The binder covers a mostly helical surface on the pyocin activator protein PrtN from Pseudomonadota. Helices near the two ends of the target chain present hydrophobic side chains bordered by charged ones, and a loop alongside offers exposed backbone. The binder is a helical miniprotein of 78 residues. All structures and outcomes here come from a structure prediction model, so real binding may differ.

Target sequence: MSELVGEFELRLTDRYGEFVPPSSLWKELGFATPASFRKALSQNRVEVEVFDISGRRGSFARARDVARWQATVYATRRRHGTQQS

Starting binder: SEEERDKAAAKESLGYRLQLFLEFDAKMAGTEGEPVSREAAESVLSFFLTMHMKDVPEILGEEEIRAILDAVLAKLNQ

Each round makes one change to the parent, the best-ranked binder so far, and the change is carried forward only if the variant ranks higher.

Round 1. What does Phe21Tyr do in the binder's first helix?

Result: The variant ranks about the same as the parent. Tyrosine keeps the ring's contacts with target Val73 and Tyr74, reaches target Phe8, and hydrogen bonds to the backbone of target Gln70. The new bond may only repay the cost of taking a hydroxyl out of water.

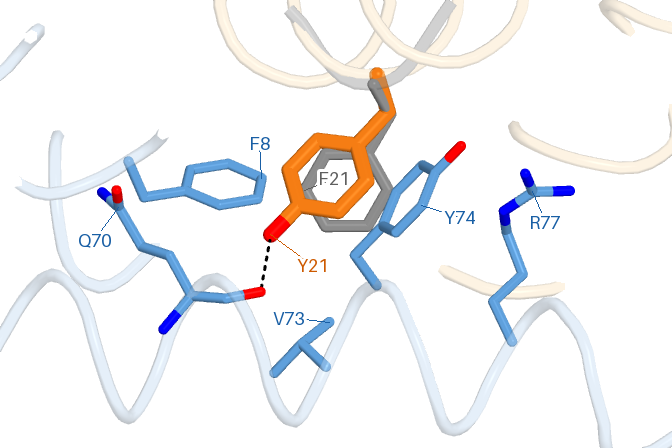
Phe21Tyr, with the old side chain in gray, the new one in orange, and target Phe8, Gln70, Val73 and Tyr74 in blue. Each close-up shows one of several predicted models, with close polar atoms joined by dashes; the text counts only contacts that most of the models share.

Round 2. How does Asp55Ala fare in the loop after the binder's second helix?

Result: Predicted affinity is essentially unchanged. Aspartate hydrogen bonds to target Ser36 and the backbone of target Ala32, whereas alanine only grazes the latter residue. Those bonds appear to bring little net benefit.

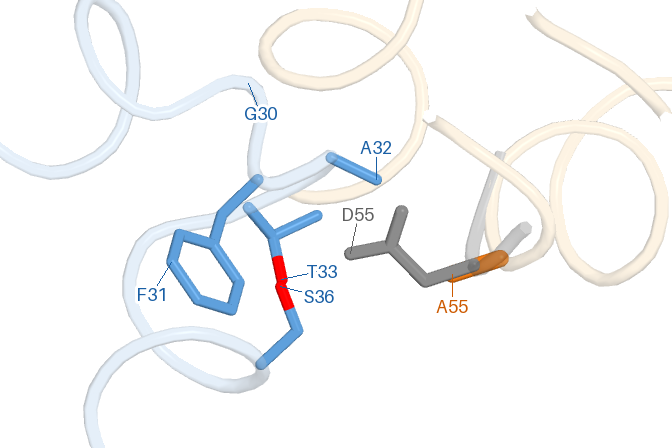
Asp55Ala beside target Ala32, Thr33 and Ser36.

Round 3. What follows from Ile59Met, also in a binder loop?

Result: The variant is predicted to bind worse. Isoleucine only brushes target Ala32 and Thr33, while methionine settles against Thr33. However, binder Ser13 loses its packing against target Ala32, and binder Arg17 its hydrogen bond to the backbone of target Glu28. The longer side chain may disturb how the first helix sits.

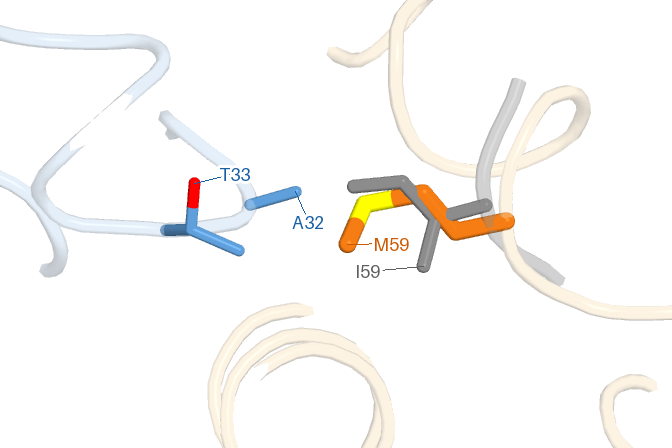
Ile59Met near target Ala32 and Thr33.

Round 4. How does Phe24Met, in the first helix, compare with the parent?

Result: It ranks higher and becomes the new parent. Both side chains lie against target Leu4, Glu7, Phe8 and Tyr74. Nearby, binder Asp25 gains a salt bridge to target Arg78, and binder Lys27 now packs against target Glu7. Flexible methionine may fit this largely hydrophobic patch more comfortably than a rigid ring.

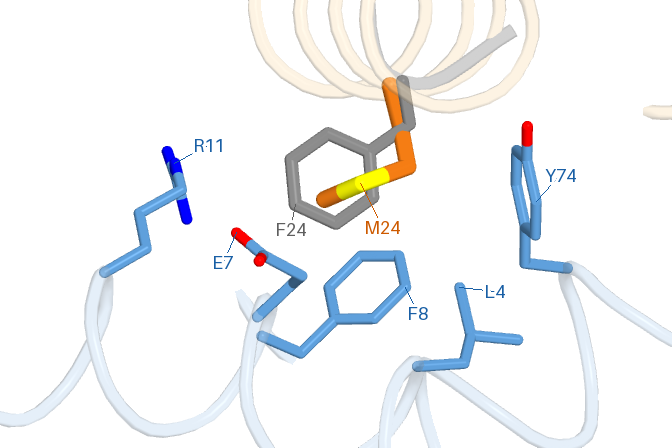
Phe24Met among target Leu4, Glu7, Phe8 and Tyr74.

Round 5. What happens when Leu20Asp puts a charge one turn earlier on that helix?

Result: The ranking hardly moves. Leucine rests against target Phe8 and Arg11, while aspartate forms salt bridges with target Arg11 and Arg15. It also comes close to the negative charge of target Glu28, so repulsion and lost hydrophobic contact plausibly cancel the gain.

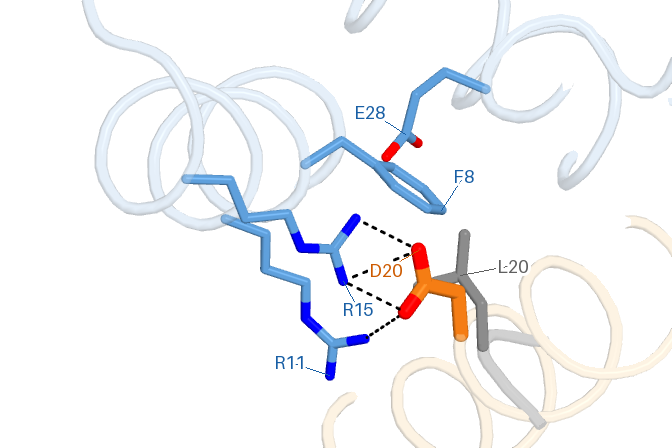
Leu20Asp with target Phe8, Arg11, Arg15 and Glu28.

Round 6. What is the effect of Tyr16Trp in the binder's first helix?

Result: The variant is predicted to bind about as well as the parent. Tryptophan stays against target Arg15 and Glu28 but gives up tyrosine's hydrogen bonds to both, along with its contact with target Lys27. New interactions from binder Arg17, including a salt bridge to target Glu28, may compensate.

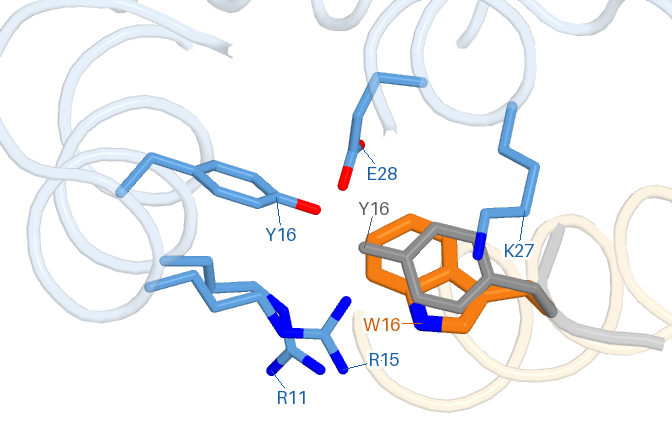
Binder Tyr16Trp beside target Arg15, Lys27 and Glu28.

Round 7. Does Met28Asp, late in the first helix, shift the ranking?

Result: It stays about level. Methionine lightly touches target Leu4, Glu7, Tyr74 and Arg78. Aspartate sits against target Leu4, and the salt bridge from binder Lys27 to target Glu7 disappears. This edge of the interface seems tolerant.

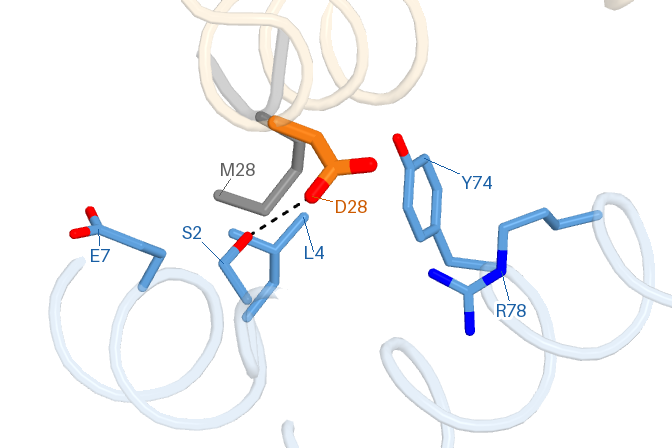
Met28Asp near target Leu4, Glu7, Tyr74 and Arg78.

Round 8. What does Phe47Trp do in the second helix?

Result: Predicted affinity holds steady. Either ring lies against target Val73 and Arg77, and the larger one finds no additional partner.

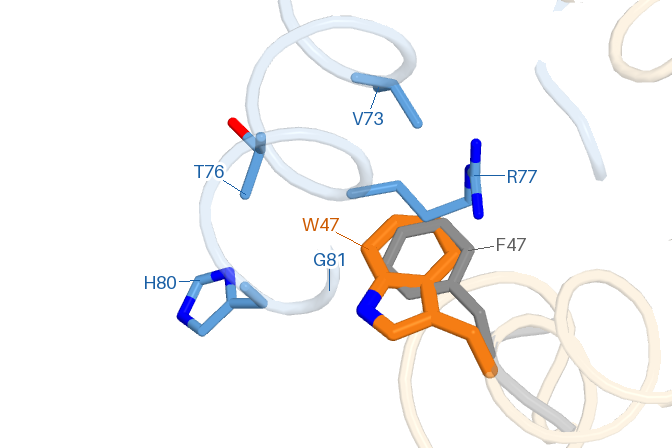
Phe47Trp with target Val73, Thr76, Arg77 and His80.

Round 9. How does Asp25Gln, which removes a charge from the first helix, fare?

Result: It ranks alongside the parent. Aspartate packs against and hydrogen bonds to target Tyr74, and forms salt bridges with target Arg77 and Arg78. Glutamine makes only a hydrogen bond to target Arg77. Binder Phe21 and Ser43 also pick up contacts with that arginine, which may offset the losses.

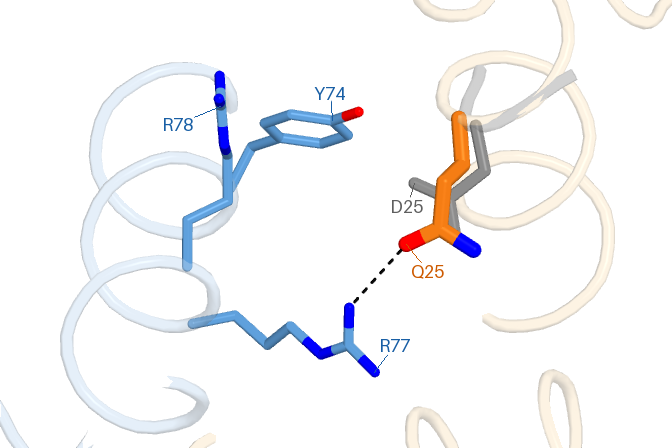
Asp25Gln beside target Tyr74, Arg77 and Arg78.

Round 10. What happens with Phe47Arg in the second helix?

Result: Predicted affinity decreases. Arginine keeps contact with target Arg77 and hydrogen bonds to target His80, but leaves target Val73, while binder His52 loses contact with target Trp69. Since phenylalanine and tryptophan both cover Val73, this spot probably prefers a ring to a positive charge beside the target's own arginine.

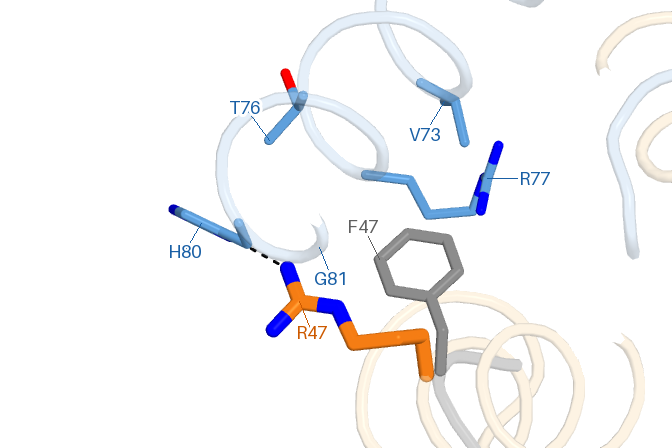
Phe47Arg with target Val73, Arg77 and His80.

Round 11. Does Arg66Gln in the third helix make a difference?

Result: The two designs rank about equally. Neither side chain makes lasting contact with the target, which likely explains the tie.

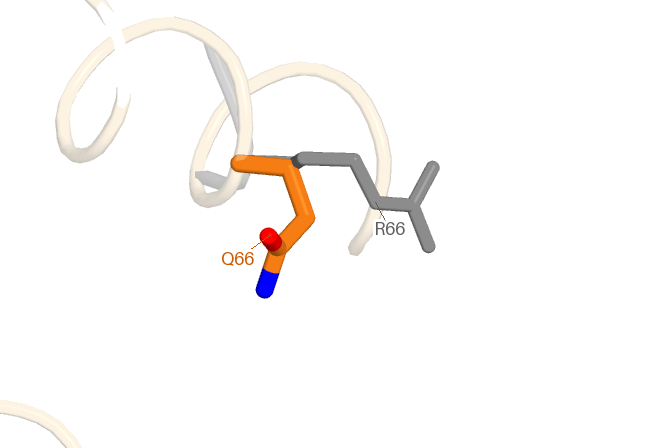
Arg66Gln, with no target residue close enough to be drawn.

Round 12. How does the loop change Ile59Ser compare with the parent?

Result: It ranks lower. Serine loses isoleucine's glancing contact with target Ala32 and Thr33. Despite some gains elsewhere, binder Ala9 no longer packs against target Trp26, nor binder Ser13 against target Ala32. Methionine here also costs that Ser13 contact, suggesting that isoleucine's branched shape helps position the first helix.

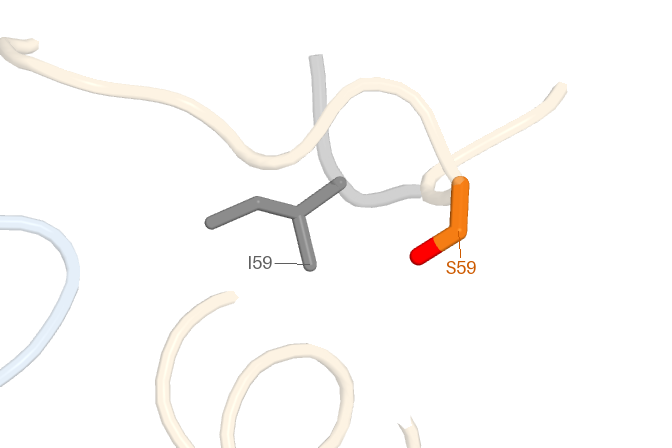
Ile59Ser, with the old binder laid onto the new pose and no target residue close enough to be drawn.

Round 13. What follows from Ser13Glu in the first helix?

Result: The variant is expected to be a far weaker binder. Serine hydrogen bonds to the backbone of target Phe31 and nestles against target Ala32. With glutamate, the model cannot place the binder reliably, so there are no new contacts to interpret. A long, charged side chain may not fit so close to the target loop.

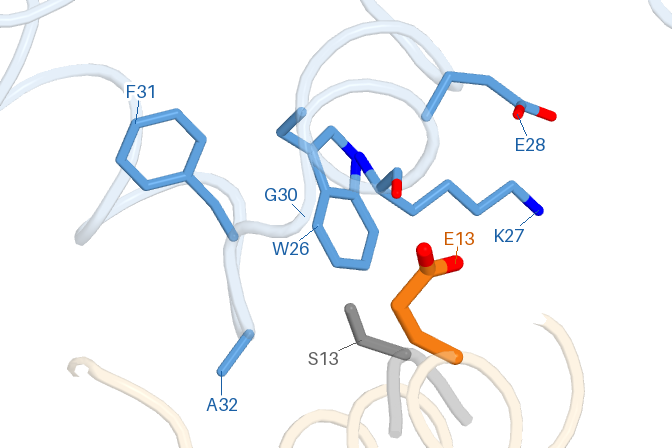
Ser13Glu with target Trp26, Gly30, Phe31 and Ala32.

Round 14. What does Phe21His do in the first helix?

Result: Predicted affinity increases, and the change joins Met24 in the parent. Histidine preserves the contacts with target Val73 and Tyr74 and adds both packing and a hydrogen bond with target Arg77. Tyrosine's bond to a different partner brings no gain in round 1, so the benefit may lie in a compact ring with a polar atom placed toward that arginine.

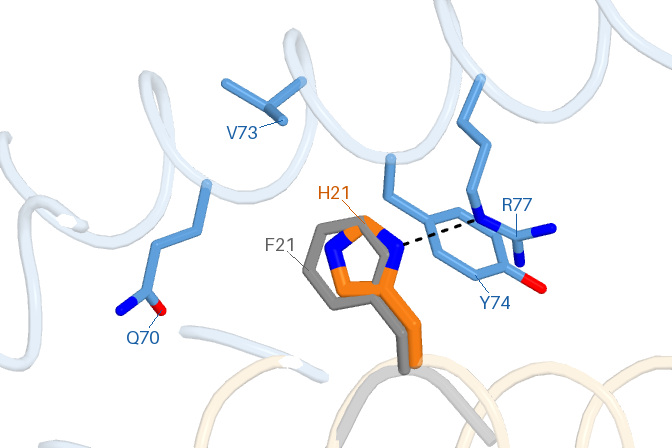
Phe21His among target Gln70, Val73, Tyr74 and Arg77.

Round 15. How does Met24Arg fare one turn further along?

Result: It ranks on a par with the parent, so methionine stays. Arginine still lies against target Leu4, Phe8 and Tyr74 and forms a salt bridge with target Glu7, though binder Leu20 loses contact with target Phe8. Its flexible hydrocarbon stem probably stands in for methionine.

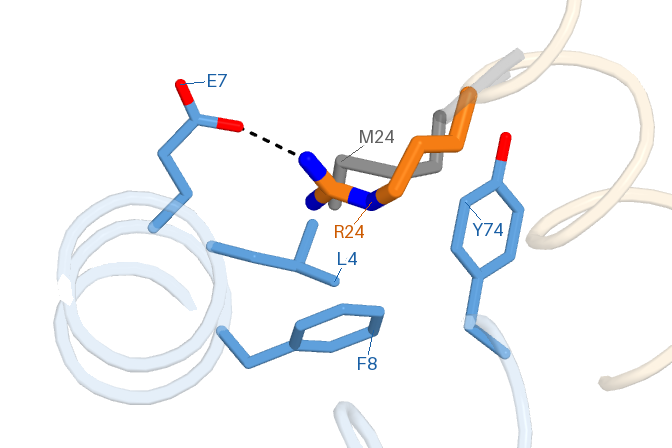
Met24Arg among target Leu4, Glu7, Phe8 and Tyr74.

Round 16. What is the effect of Ser13Lys, facing the target loop?

Result: The variant ranks far worse. Lysine lies along target Gly30, Phe31 and Ala32, and its hydrogen bond goes to the backbone of Gly30 where serine's goes to that of Phe31. Long side chains of either charge do badly here, which points to size and hydrogen bond geometry as the likely causes.

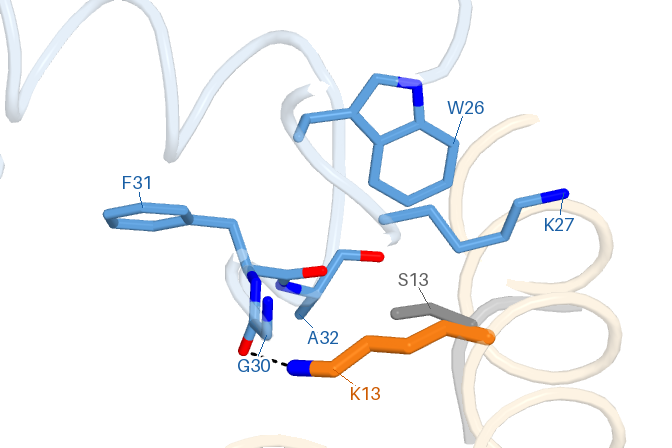
Ser13Lys beside target Gly30, Phe31 and Ala32.

Round 17. What happens with His52Ile in the second helix?

Result: Binding is predicted to be much the same. Both side chains touch target Val73, and isoleucine trades contact with target Trp69 for target Gly30, apparently an even exchange.

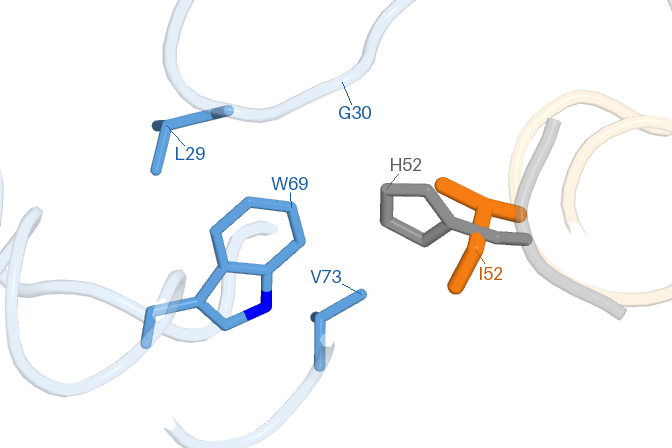
His52Ile with target Leu29, Gly30, Trp69 and Val73.

Round 18. How does Arg17Asn, in the first helix, compare with the parent?

Result: It is expected to be a stronger binder and is carried forward. Arginine forms a salt bridge with target Glu28 and a hydrogen bond to its backbone. Asparagine bonds instead to the backbone of target Lys27, and binder Val56 regains a contact with target Ala32 that is lost in round 14. The contacts alone do not explain the gain, though a shorter side chain may cost less to hold in place.

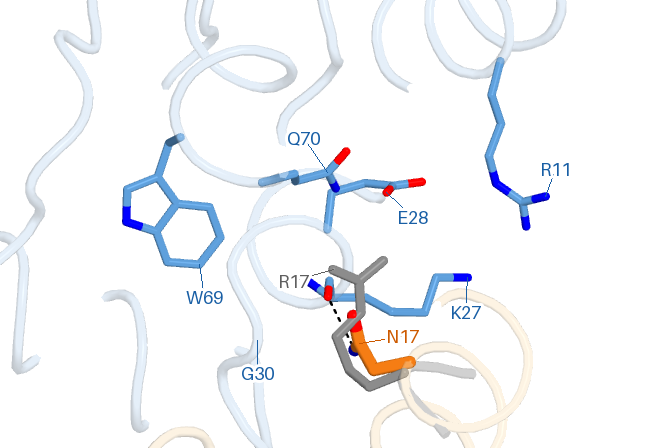
Arg17Asn near target Lys27, Glu28 and Gly30.

Round 19. Does Ala10Gly, earlier in the first helix, shift the ranking?

Result: There is no appreciable change, and alanine stays. The hydrogen bond to target Ala32 runs from backbone to backbone, so glycine makes it too.

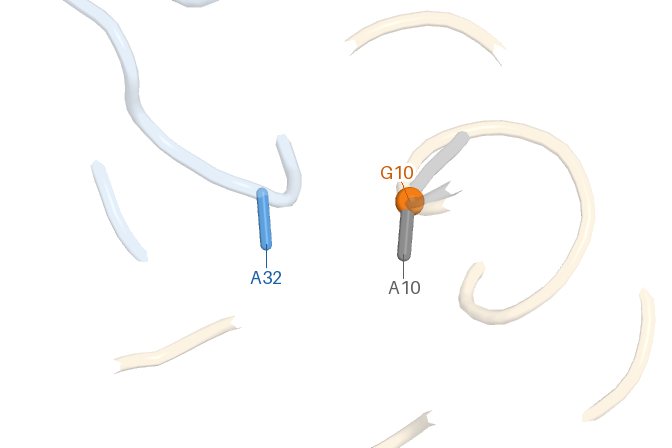
Ala10Gly beside target Ala32.

The best design overall is the round 18 variant, which combines Phe24Met, Phe21His and Arg17Asn. It ranks far higher than the starting binder, and its interface is predicted with confidence.

Final binder: SEEERDKAAAKESLGYNLQLHLEMDAKMAGTEGEPVSREAAESVLSFFLTMHMKDVPEILGEEEIRAILDAVLAKLNQ

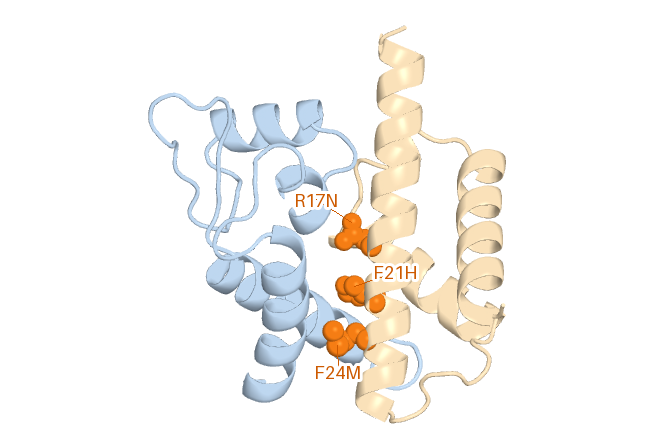
The whole final complex, with the target in pale blue, the binder in pale orange, and the side chains that differ from the start as orange spheres.

Against this target, the predictions favor a long first helix that carries most of the interface and approaches the target loop with small side chains. Binder position 13 is the most sensitive one tested: serine bonds to the backbone of target Phe31, and long charged replacements are best avoided. Binder position 10 bonds through its backbone and accepts alanine or glycine, while position 17 does better with a short, neutral asparagine than with arginine.

Over the target helices, the predictions favor histidine at binder position 21, touching target Val73 and Tyr74 while bonding to Arg77. Position 24 suits a flexible side chain with a nonpolar stretch, methionine or arginine, against target Leu4, Phe8 and Tyr74. Binder position 47 prefers an aromatic ring to arginine, and position 59 prefers isoleucine to methionine or serine despite its scant contact with the target. Binder positions 16, 20, 25, 28, 52 and 55 each tolerate the one replacement tried, and an extra hydrogen bond or salt bridge does not by itself ensure higher predicted affinity.